The target is a DUF2007 domain-containing protein.

Target sequence: MNEKEKETVRVYTGPAMIVKGLVARLNEIGISPVERNDNESSIQAGFTAGVPGQIMLYVRQDEMVKAKPVIDEYLEQIGE

Starting antibody Fv: VH: EVQLQQSGPELVKPGASVKVSCKASGYTLDDALLYWVKQNHGESLEWIAYIYLPKGYKFYNQKFQGKATVTLDKSSSTAFMHLNSLTSEDSAVYYCARLDDSPFFWGQGTLVTVSA VL: QAVVTQESALTTSPGETVTLTCRSSTGAVAEDHVANWVQEKPDHLFSGLIGVTNNRGPGVPARFSGSLTGDKAVLTITGAQTEDEAIYFCALMSVLSNVFGGGTKLTVL

Predicted structure:
Amino acid sequence: MNEKEKETVRVYTGPAMIVKGLVARLNEIGISPVERNDNESSIQAGFTAGVPGQIMLYVRQDEMVKAKPVIDEYLEQIGE
Amino acid sequence: EVQLQQSGPELVKPGASVKVSCKASGYTLDDALLYWVKQNHGESLEWIAYIYLPKGYKFYNQKFQGKATVTLDKSSSTAFMHLNSLTSEDSAVYYCARLDDSPFFWGQGTLVTVSA
Amino acid sequence: QAVVTQESALTTSPGETVTLTCRSSTGAVAEDHVANWVQEKPDHLFSGLIGVTNNRGPGVPARFSGSLTGDKAVLTITGAQTEDEAIYFCALMSVLSNVFGGGTKLTVL
């Protein structure tokens, strides 16, 4: 209902393994991020299982101040 | 009400170091970021670093890596920024500024003058 | 390195609506960034105006509002007042990045 609840910001694009780590860290602070995956593009091209795609990760705009230090710390720890 | 009180002005010689303090009062340290910001002579602003107050995680602008070191003393609610190997290019006003869901709260600024 | 660009100066009159813009050299602002707006009045008096989600600070008049669209962040002053004469900075935040714009000097005549 509130337009703010629908507005998101993209915080990461990359491999599923890194995304899973970020989601776990964000869940620990009460944030349920949204994942977007380009699987439909792979399916349309006739690919079956196993095509690696990049995953985009979104948080709400009003979560960004809380999320940013957690994401920044995780990415620095893994060298990204 | 939130207040950020910074240490007083510094006049130092090239090659010296300076430590600026920023003492917080009137708030808890929940889910807030503390930024250090340089205001150049042309009035432009550059972020130097930020500290995630609850856990003390520190993040630096690459331009200031090796120049600036930030620390947090949670027991006194005071943050510090140490600038080393000062040159005339480091002469500026330096601010701490706190960010949470509200807009930035700014300290009053600390003038650092590097003069032979 | 991202460069955040603002108008260097704008002139308006009391009662007029004025918009200030903030753009990033690295692309679309609305998708990857959140913005904050800061006002500097004479002698280095800084105060936050608009927070990440268009939250006005304590005592900030309702005539100030912020938005994000496409490649820019926008500060709108609806019905400018003479006391709004100041320098306005945007700060764009994203993952691993914090960048201030160059500031817009607003003159109200």

Every structure and binding outcome here is a computed prediction, with no experiment behind it.

We begin with H:leucine 33 to lysine, H:tyrosine 57 to phenylalanine and L:leucine 96 to asparagine, a mutant worth a look because it is predicted to impair binding severely. (H: and L: mark the antibody's heavy and light chains, each numbered sequentially; unprefixed residues are the target's.) No reliable pose emerges. H:Leu33 originally rests on Val65 and Pro69, where a charge could be costly, but we cannot separate the replacements.

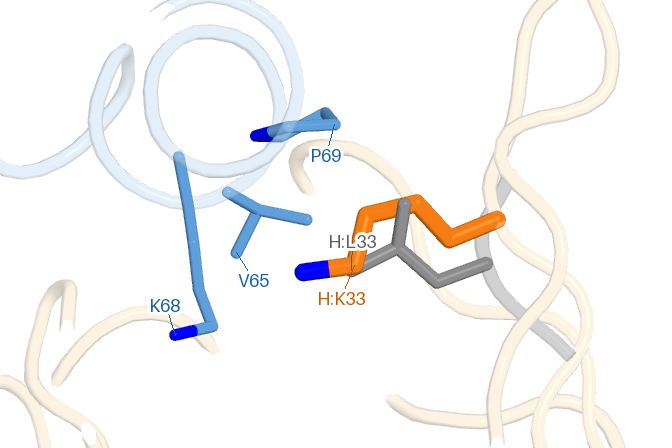
H:leucine 33 to lysine near Val65, Lys68 and Pro69, with the old side chain gray, the new one orange and the target's residues blue. In every panel, a dashed line is a polar contact in that particular model; the description keeps to bonds found in a majority of the models.

H:phenylalanine 59 to serine, H:aspartate 101 to lysine and L:leucine 96 to histidine may weaken binding relative to the running best, still our starting design. The pose shifts. The phenylalanine's packing along Pro69, Asp72, Glu73 and Glu76 disappears, and so does the leucine's hold on Asp72 and Leu75. H:Lys101 meets Gly53, while L:His96 only grazes Gln77.

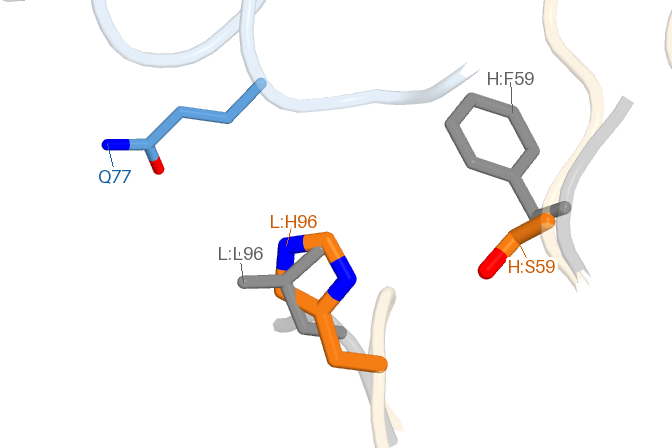
L:leucine 96 to histidine and H:phenylalanine 59 to serine, with Gln77 and the old binder overlaid on the new pose.

Once we change H:tyrosine 57 to leucine, H:phenylalanine 59 to isoleucine and H:aspartate 100 to asparagine, the predicted interaction is badly undermined. The mutant has no dependable pose. Both lost rings lie against Glu73 in the running best, so aliphatic side chains may cover this helix poorly, though the CDR-H3 replacement could also contribute.

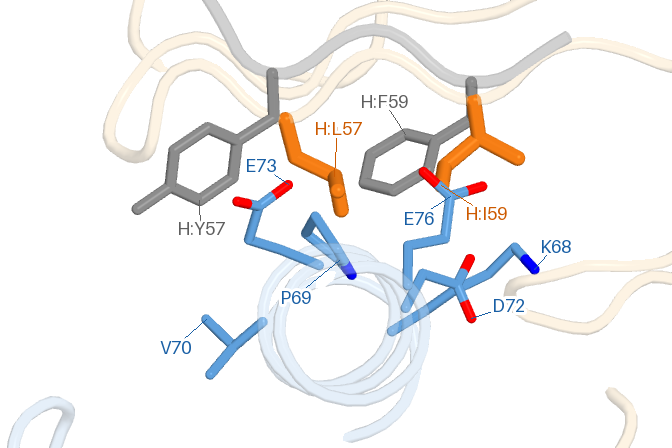
H:tyrosine 57 to leucine and H:phenylalanine 59 to isoleucine, overlaid on the earlier pose beside the helix from Lys68 to Glu76.

For predicted binding, combining H:tyrosine 50 to isoleucine, L:asparagine 55 to valine and L:serine 94 to arginine is highly detrimental. The placement is again uncertain. Isoleucine cannot make the tyrosine's hydrogen bond to Asp72, and arginine brings bulk and positive charge close to Lys68; either might matter.

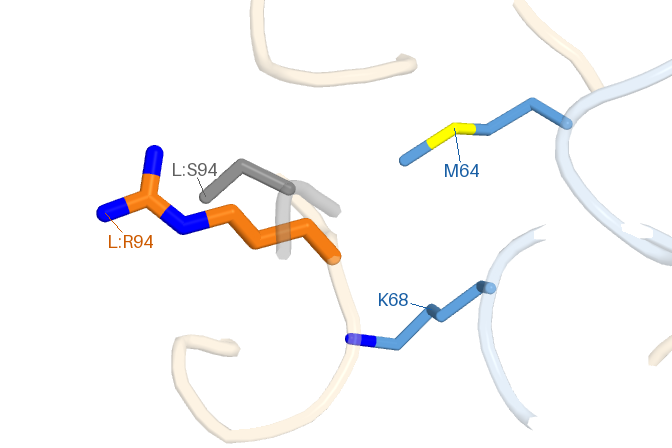
L:serine 94 to arginine, overlaid on the earlier pose near Met64 and Lys68.

L:serine 94 to methionine alone deserves a look, because it sharply impairs modelled binding. Its backbone still hydrogen-bonds to Lys68, but L:Val95 leaves Val11 and L:Glu31 loses its backbone pairing with Arg10, despite gaining contact with Val9. The longer side chain probably disturbs how the light chain sits against the target's strand.

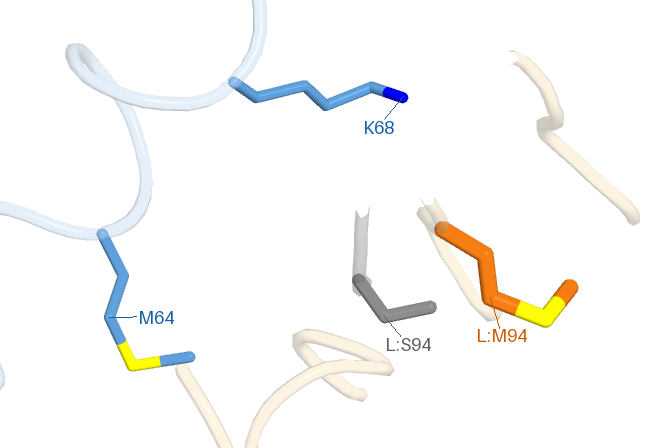
L:serine 94 to methionine beside Met64 and Lys68.

H:tyrosine 50 to leucine may make the binder far weaker than the running best. This replacement alone leaves no credible pose. The CDR-H2 tyrosine lies against Lys68 and Pro69 while hydrogen-bonding to Asp72, and leucine offers neither its ring nor its hydroxyl.

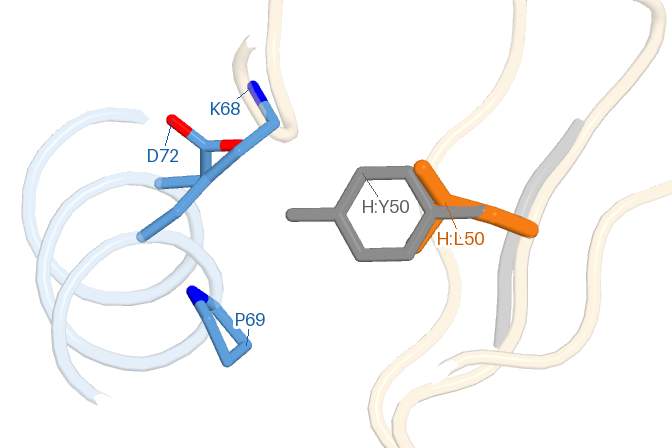
H:tyrosine 50 to leucine, overlaid on the earlier pose near Lys68, Pro69 and Asp72.

Once we change H:leucine 99 to valine, the computed interaction is undermined. The shorter CDR-H3 side chain only brushes Val65, which leucine packs against. H:Asp101 now sits close to the like-charged Asp62, and L:Leu96 lets go of Asp72, suggesting that the lost reach unsettles other loops too.

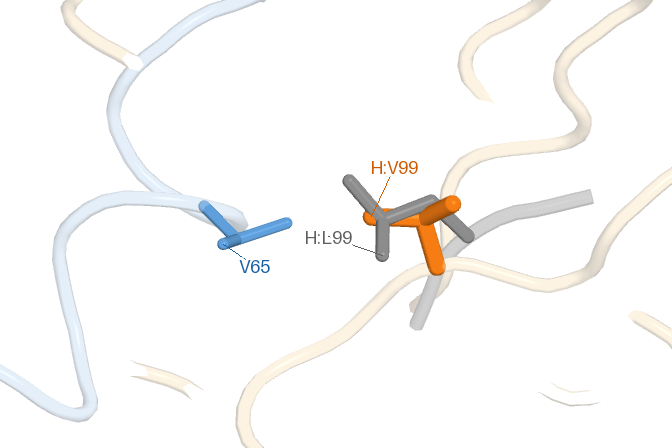
H:leucine 99 to valine beside Val65.

For modelled binding, H:tyrosine 50 to phenylalanine with H:leucine 99 to phenylalanine and L:alanine 30 to serine is very detrimental. We get no trustworthy pose. H:Phe50 keeps the ring without the hydroxyl that reaches Asp72, but H:Phe99 might also crowd Val65, so the hydroxyl's role remains unproven.

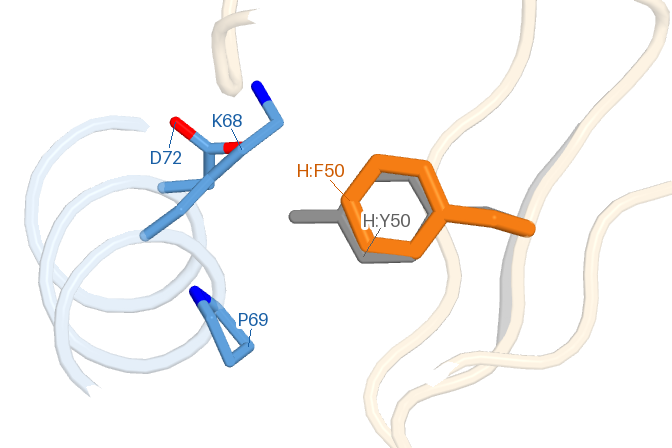
H:tyrosine 50 to phenylalanine, overlaid on the earlier pose near Lys68, Pro69 and Asp72.

L:methionine 93 to tryptophan, L:leucine 96 to asparagine and L:serine 97 to glutamine merit a look, because together they greatly impair predicted binding. The tryptophan keeps methionine's contact with Lys68, adds Pro69 and hydrogen-bonds to Asp72, but the pose moves. The backbone bonds from CDR-L3 positions 96 and 97 to Asp72 and Lys68 vanish, as does L:Glu31's pairing with Arg10.

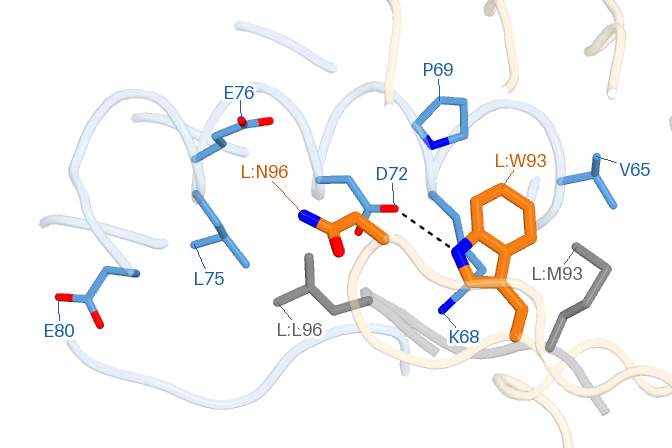
L:leucine 96 to asparagine and L:methionine 93 to tryptophan, with target residues including Lys68, Pro69, Asp72 and Leu75.

H:leucine 33 to valine may leave the binder less potent than the running best. Valine keeps Val65 but no longer reaches Pro69, and L:Ser97 loses its bond to Lys68. Leucine's length seems useful for spanning this hydrophobic patch.

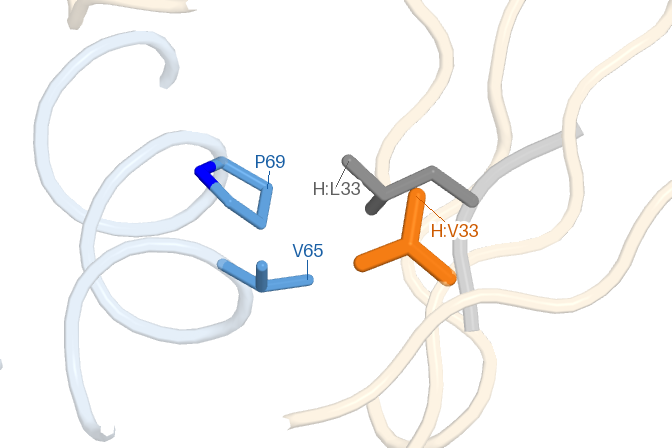
H:leucine 33 to valine beside Val65 and Pro69.

Once we change L:serine 94 to alanine, the predicted interaction is strengthened, and we carry this mutant forward as the running best. The backbone bond to Lys68 persists, and the contacts do not explain the gain. Given the methionine result, a small side chain probably fits best here, with no need for a hydroxyl.

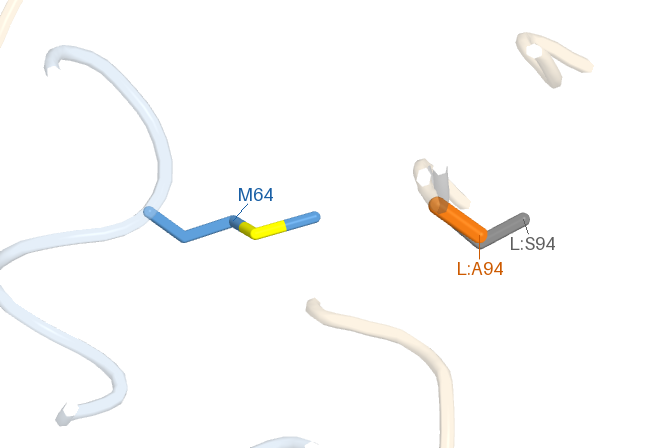
L:serine 94 to alanine beside Met64.

For computed binding, H:aspartate 31 to asparagine is detrimental. Both side chains rest against Lys66, while H:Phe59 loses Pro69 in the mutant. Removing a negative charge near a lysine may cost some attraction, although no salt bridge is modelled there.

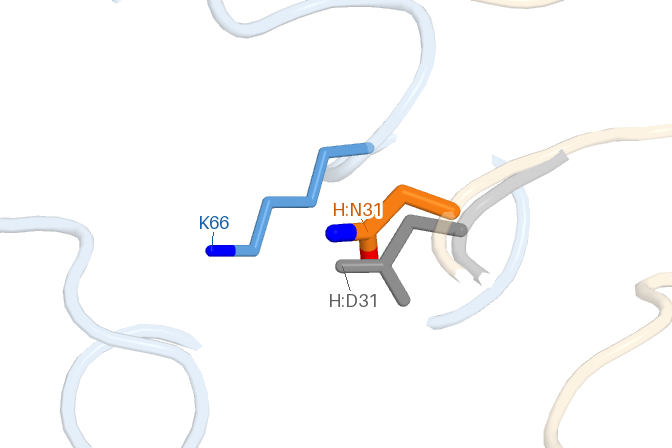
H:aspartate 31 to asparagine beside Lys66.

H:tyrosine 50 to leucine, H:tyrosine 52 to glycine and L:asparagine 98 to valine are worth examining, because they drastically impair predicted binding. No convincing pose forms. That echoes H:Leu50 alone, and this time a second ring that covers Pro69 is gone too.

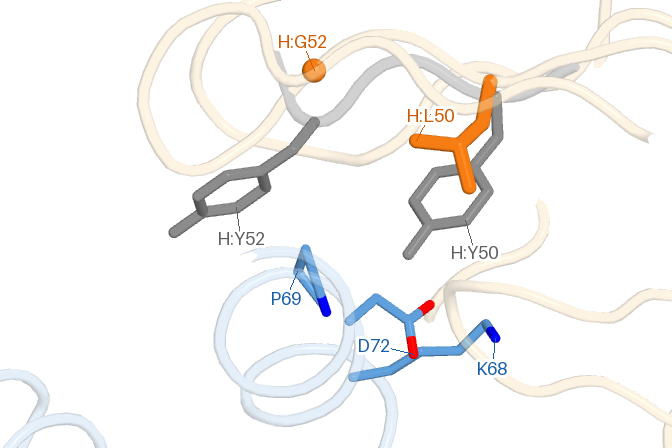
H:tyrosine 50 to leucine and H:tyrosine 52 to glycine, overlaid on the earlier pose near Lys68, Pro69 and Asp72.

H:aspartate 101 to asparagine, L:valine 52 to isoleucine and L:leucine 96 to arginine may render the binder more potent, and all three join the running best. Where aspartate only grazes Asp62, H:Asn101 packs against it and hydrogen-bonds to its backbone, plausibly freed from charge repulsion. L:Arg96 retains leucine's Leu75 contact and backbone bond to Asp72, and reaches the backbone of Glu80. Contact with Val65 loosens at both L:Ile52 and H:Leu99. We cannot credit any single replacement.

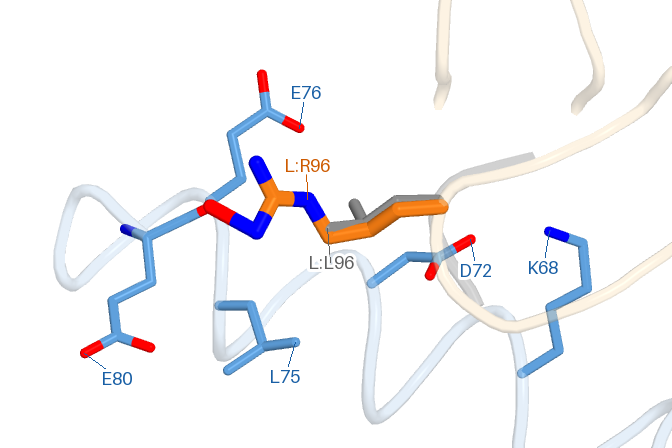
L:leucine 96 to arginine among Lys68, Asp72, Leu75, Glu76 and Glu80.

Once we change H:tyrosine 57 to arginine, the modelled interaction stays about as strong as in the running best, so we keep tyrosine. Arginine gains a salt bridge to Glu73 but gives up Pro69 and the hydrogen bond that tyrosine now makes to Arg25. The trade appears roughly even.

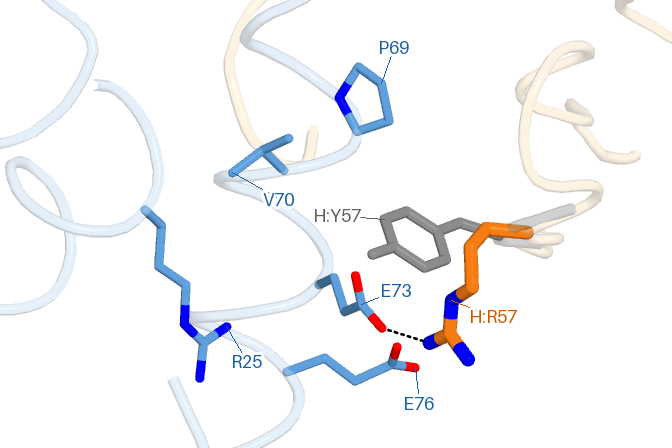
H:tyrosine 57 to arginine among Arg25, Pro69, Val70, Glu73 and Glu76.

For predicted binding, H:tyrosine 57 to phenylalanine with L:valine 34 to asparagine and L:arginine 96 to leucine is detrimental. The side-chain hydrogen bonds to Arg25 and Glu80 go, L:Asn34 keeps Met64 but loses Gln61, and L:Glu31's backbone unpairs from Arg10. The restored leucine packs broadly from Asp72 to Glu80, apparently without making up for these losses.

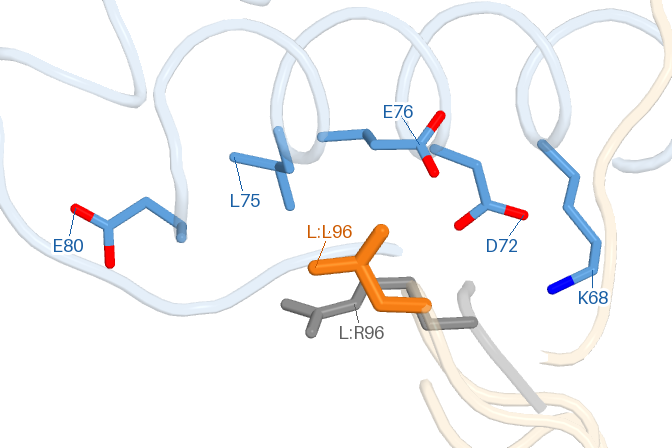
L:arginine 96 to leucine among Lys68, Asp72, Leu75, Glu76 and Glu80.

L:histidine 33 to valine, L:valine 34 to phenylalanine and L:valine 95 to tryptophan are worth a look, because they impair computed binding. The tryptophan spreads beyond valine's Val11 and Ile71 to Val9, Val59, Met64 and Lys68, and bonds to Arg10's backbone. L:Phe34 trades Gln61 for Lys68, and L:Val33 has no lasting contact. Meanwhile H:Tyr57 and H:Phe59 lose Glu73, so extra light-chain bulk may pry the heavy chain away.

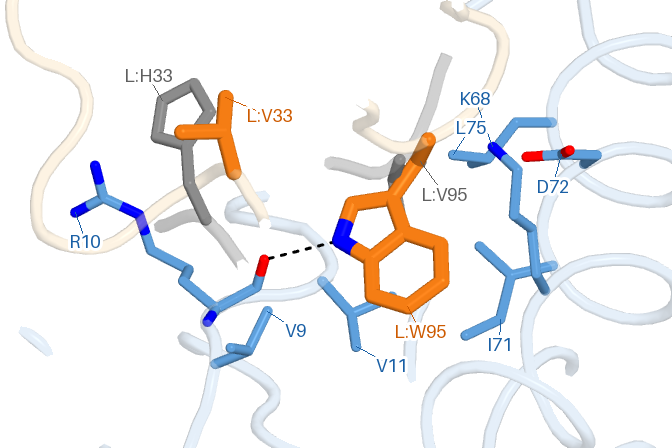
L:valine 95 to tryptophan and L:histidine 33 to valine, with target residues including Val9, Arg10, Val11 and Ile71.

Our best design overall carries L:Ala94, H:Asn101, L:Ile52 and L:Arg96. It has a confidently modelled interface and is predicted to bind better than the start.

Final sequence: VH: EVQLQQSGPELVKPGASVKVSCKASGYTLDDALLYWVKQNHGESLEWIAYIYLPKGYKFYNQKFQGKATVTLDKSSSTAFMHLNSLTSEDSAVYYCARLDNSPFFWGQGTLVTVSA VL: QAVVTQESALTTSPGETVTLTCRSSTGAVAEDHVANWVQEKPDHLFSGLIGITNNRGPGVPARFSGSLTGDKAVLTITGAQTEDEAIYFCALMAVRSNVFGGGTKLTVL

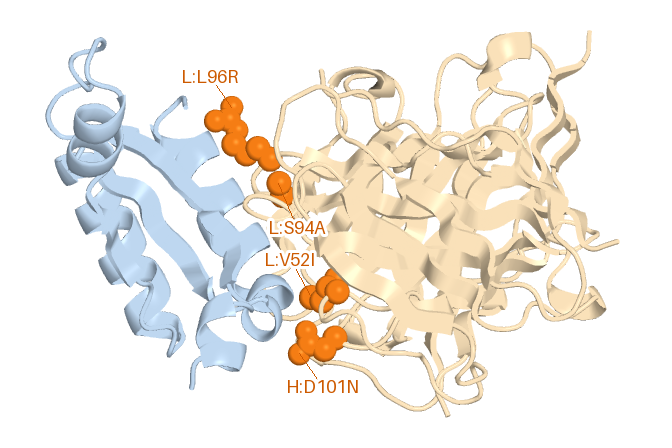
The final complex, target pale blue and binder pale orange, with side chains that differ from the start as orange spheres.

So what does this target want? The predictions favor covering the helical face from Gln61 to Leu75 while holding the neighboring strand. On the heavy chain, that means H:Tyr50 against Lys68, Pro69 and Asp72, rings at H:52 and H:59, and leucine rather than valine at H:33 and H:99. They prefer aspartate at H:31 near Lys66, and accept tyrosine or arginine at H:57 near Glu73.

On the light chain, they favor alanine at L:94, with CDR-L3's backbone bonded to Lys68 and Asp72, L:Val95 on Val11 and Ile71, and the acidic L:Glu31 and L:Asp32 facing Arg10. Neutral H:Asn101 beside Asp62 and long L:Arg96 reaching Glu80 are supported only as a package with L:Ile52. They argue against removing H:Tyr50, enlarging L:94, or adding bulky rings that gain local contacts while the rest of the interface slips.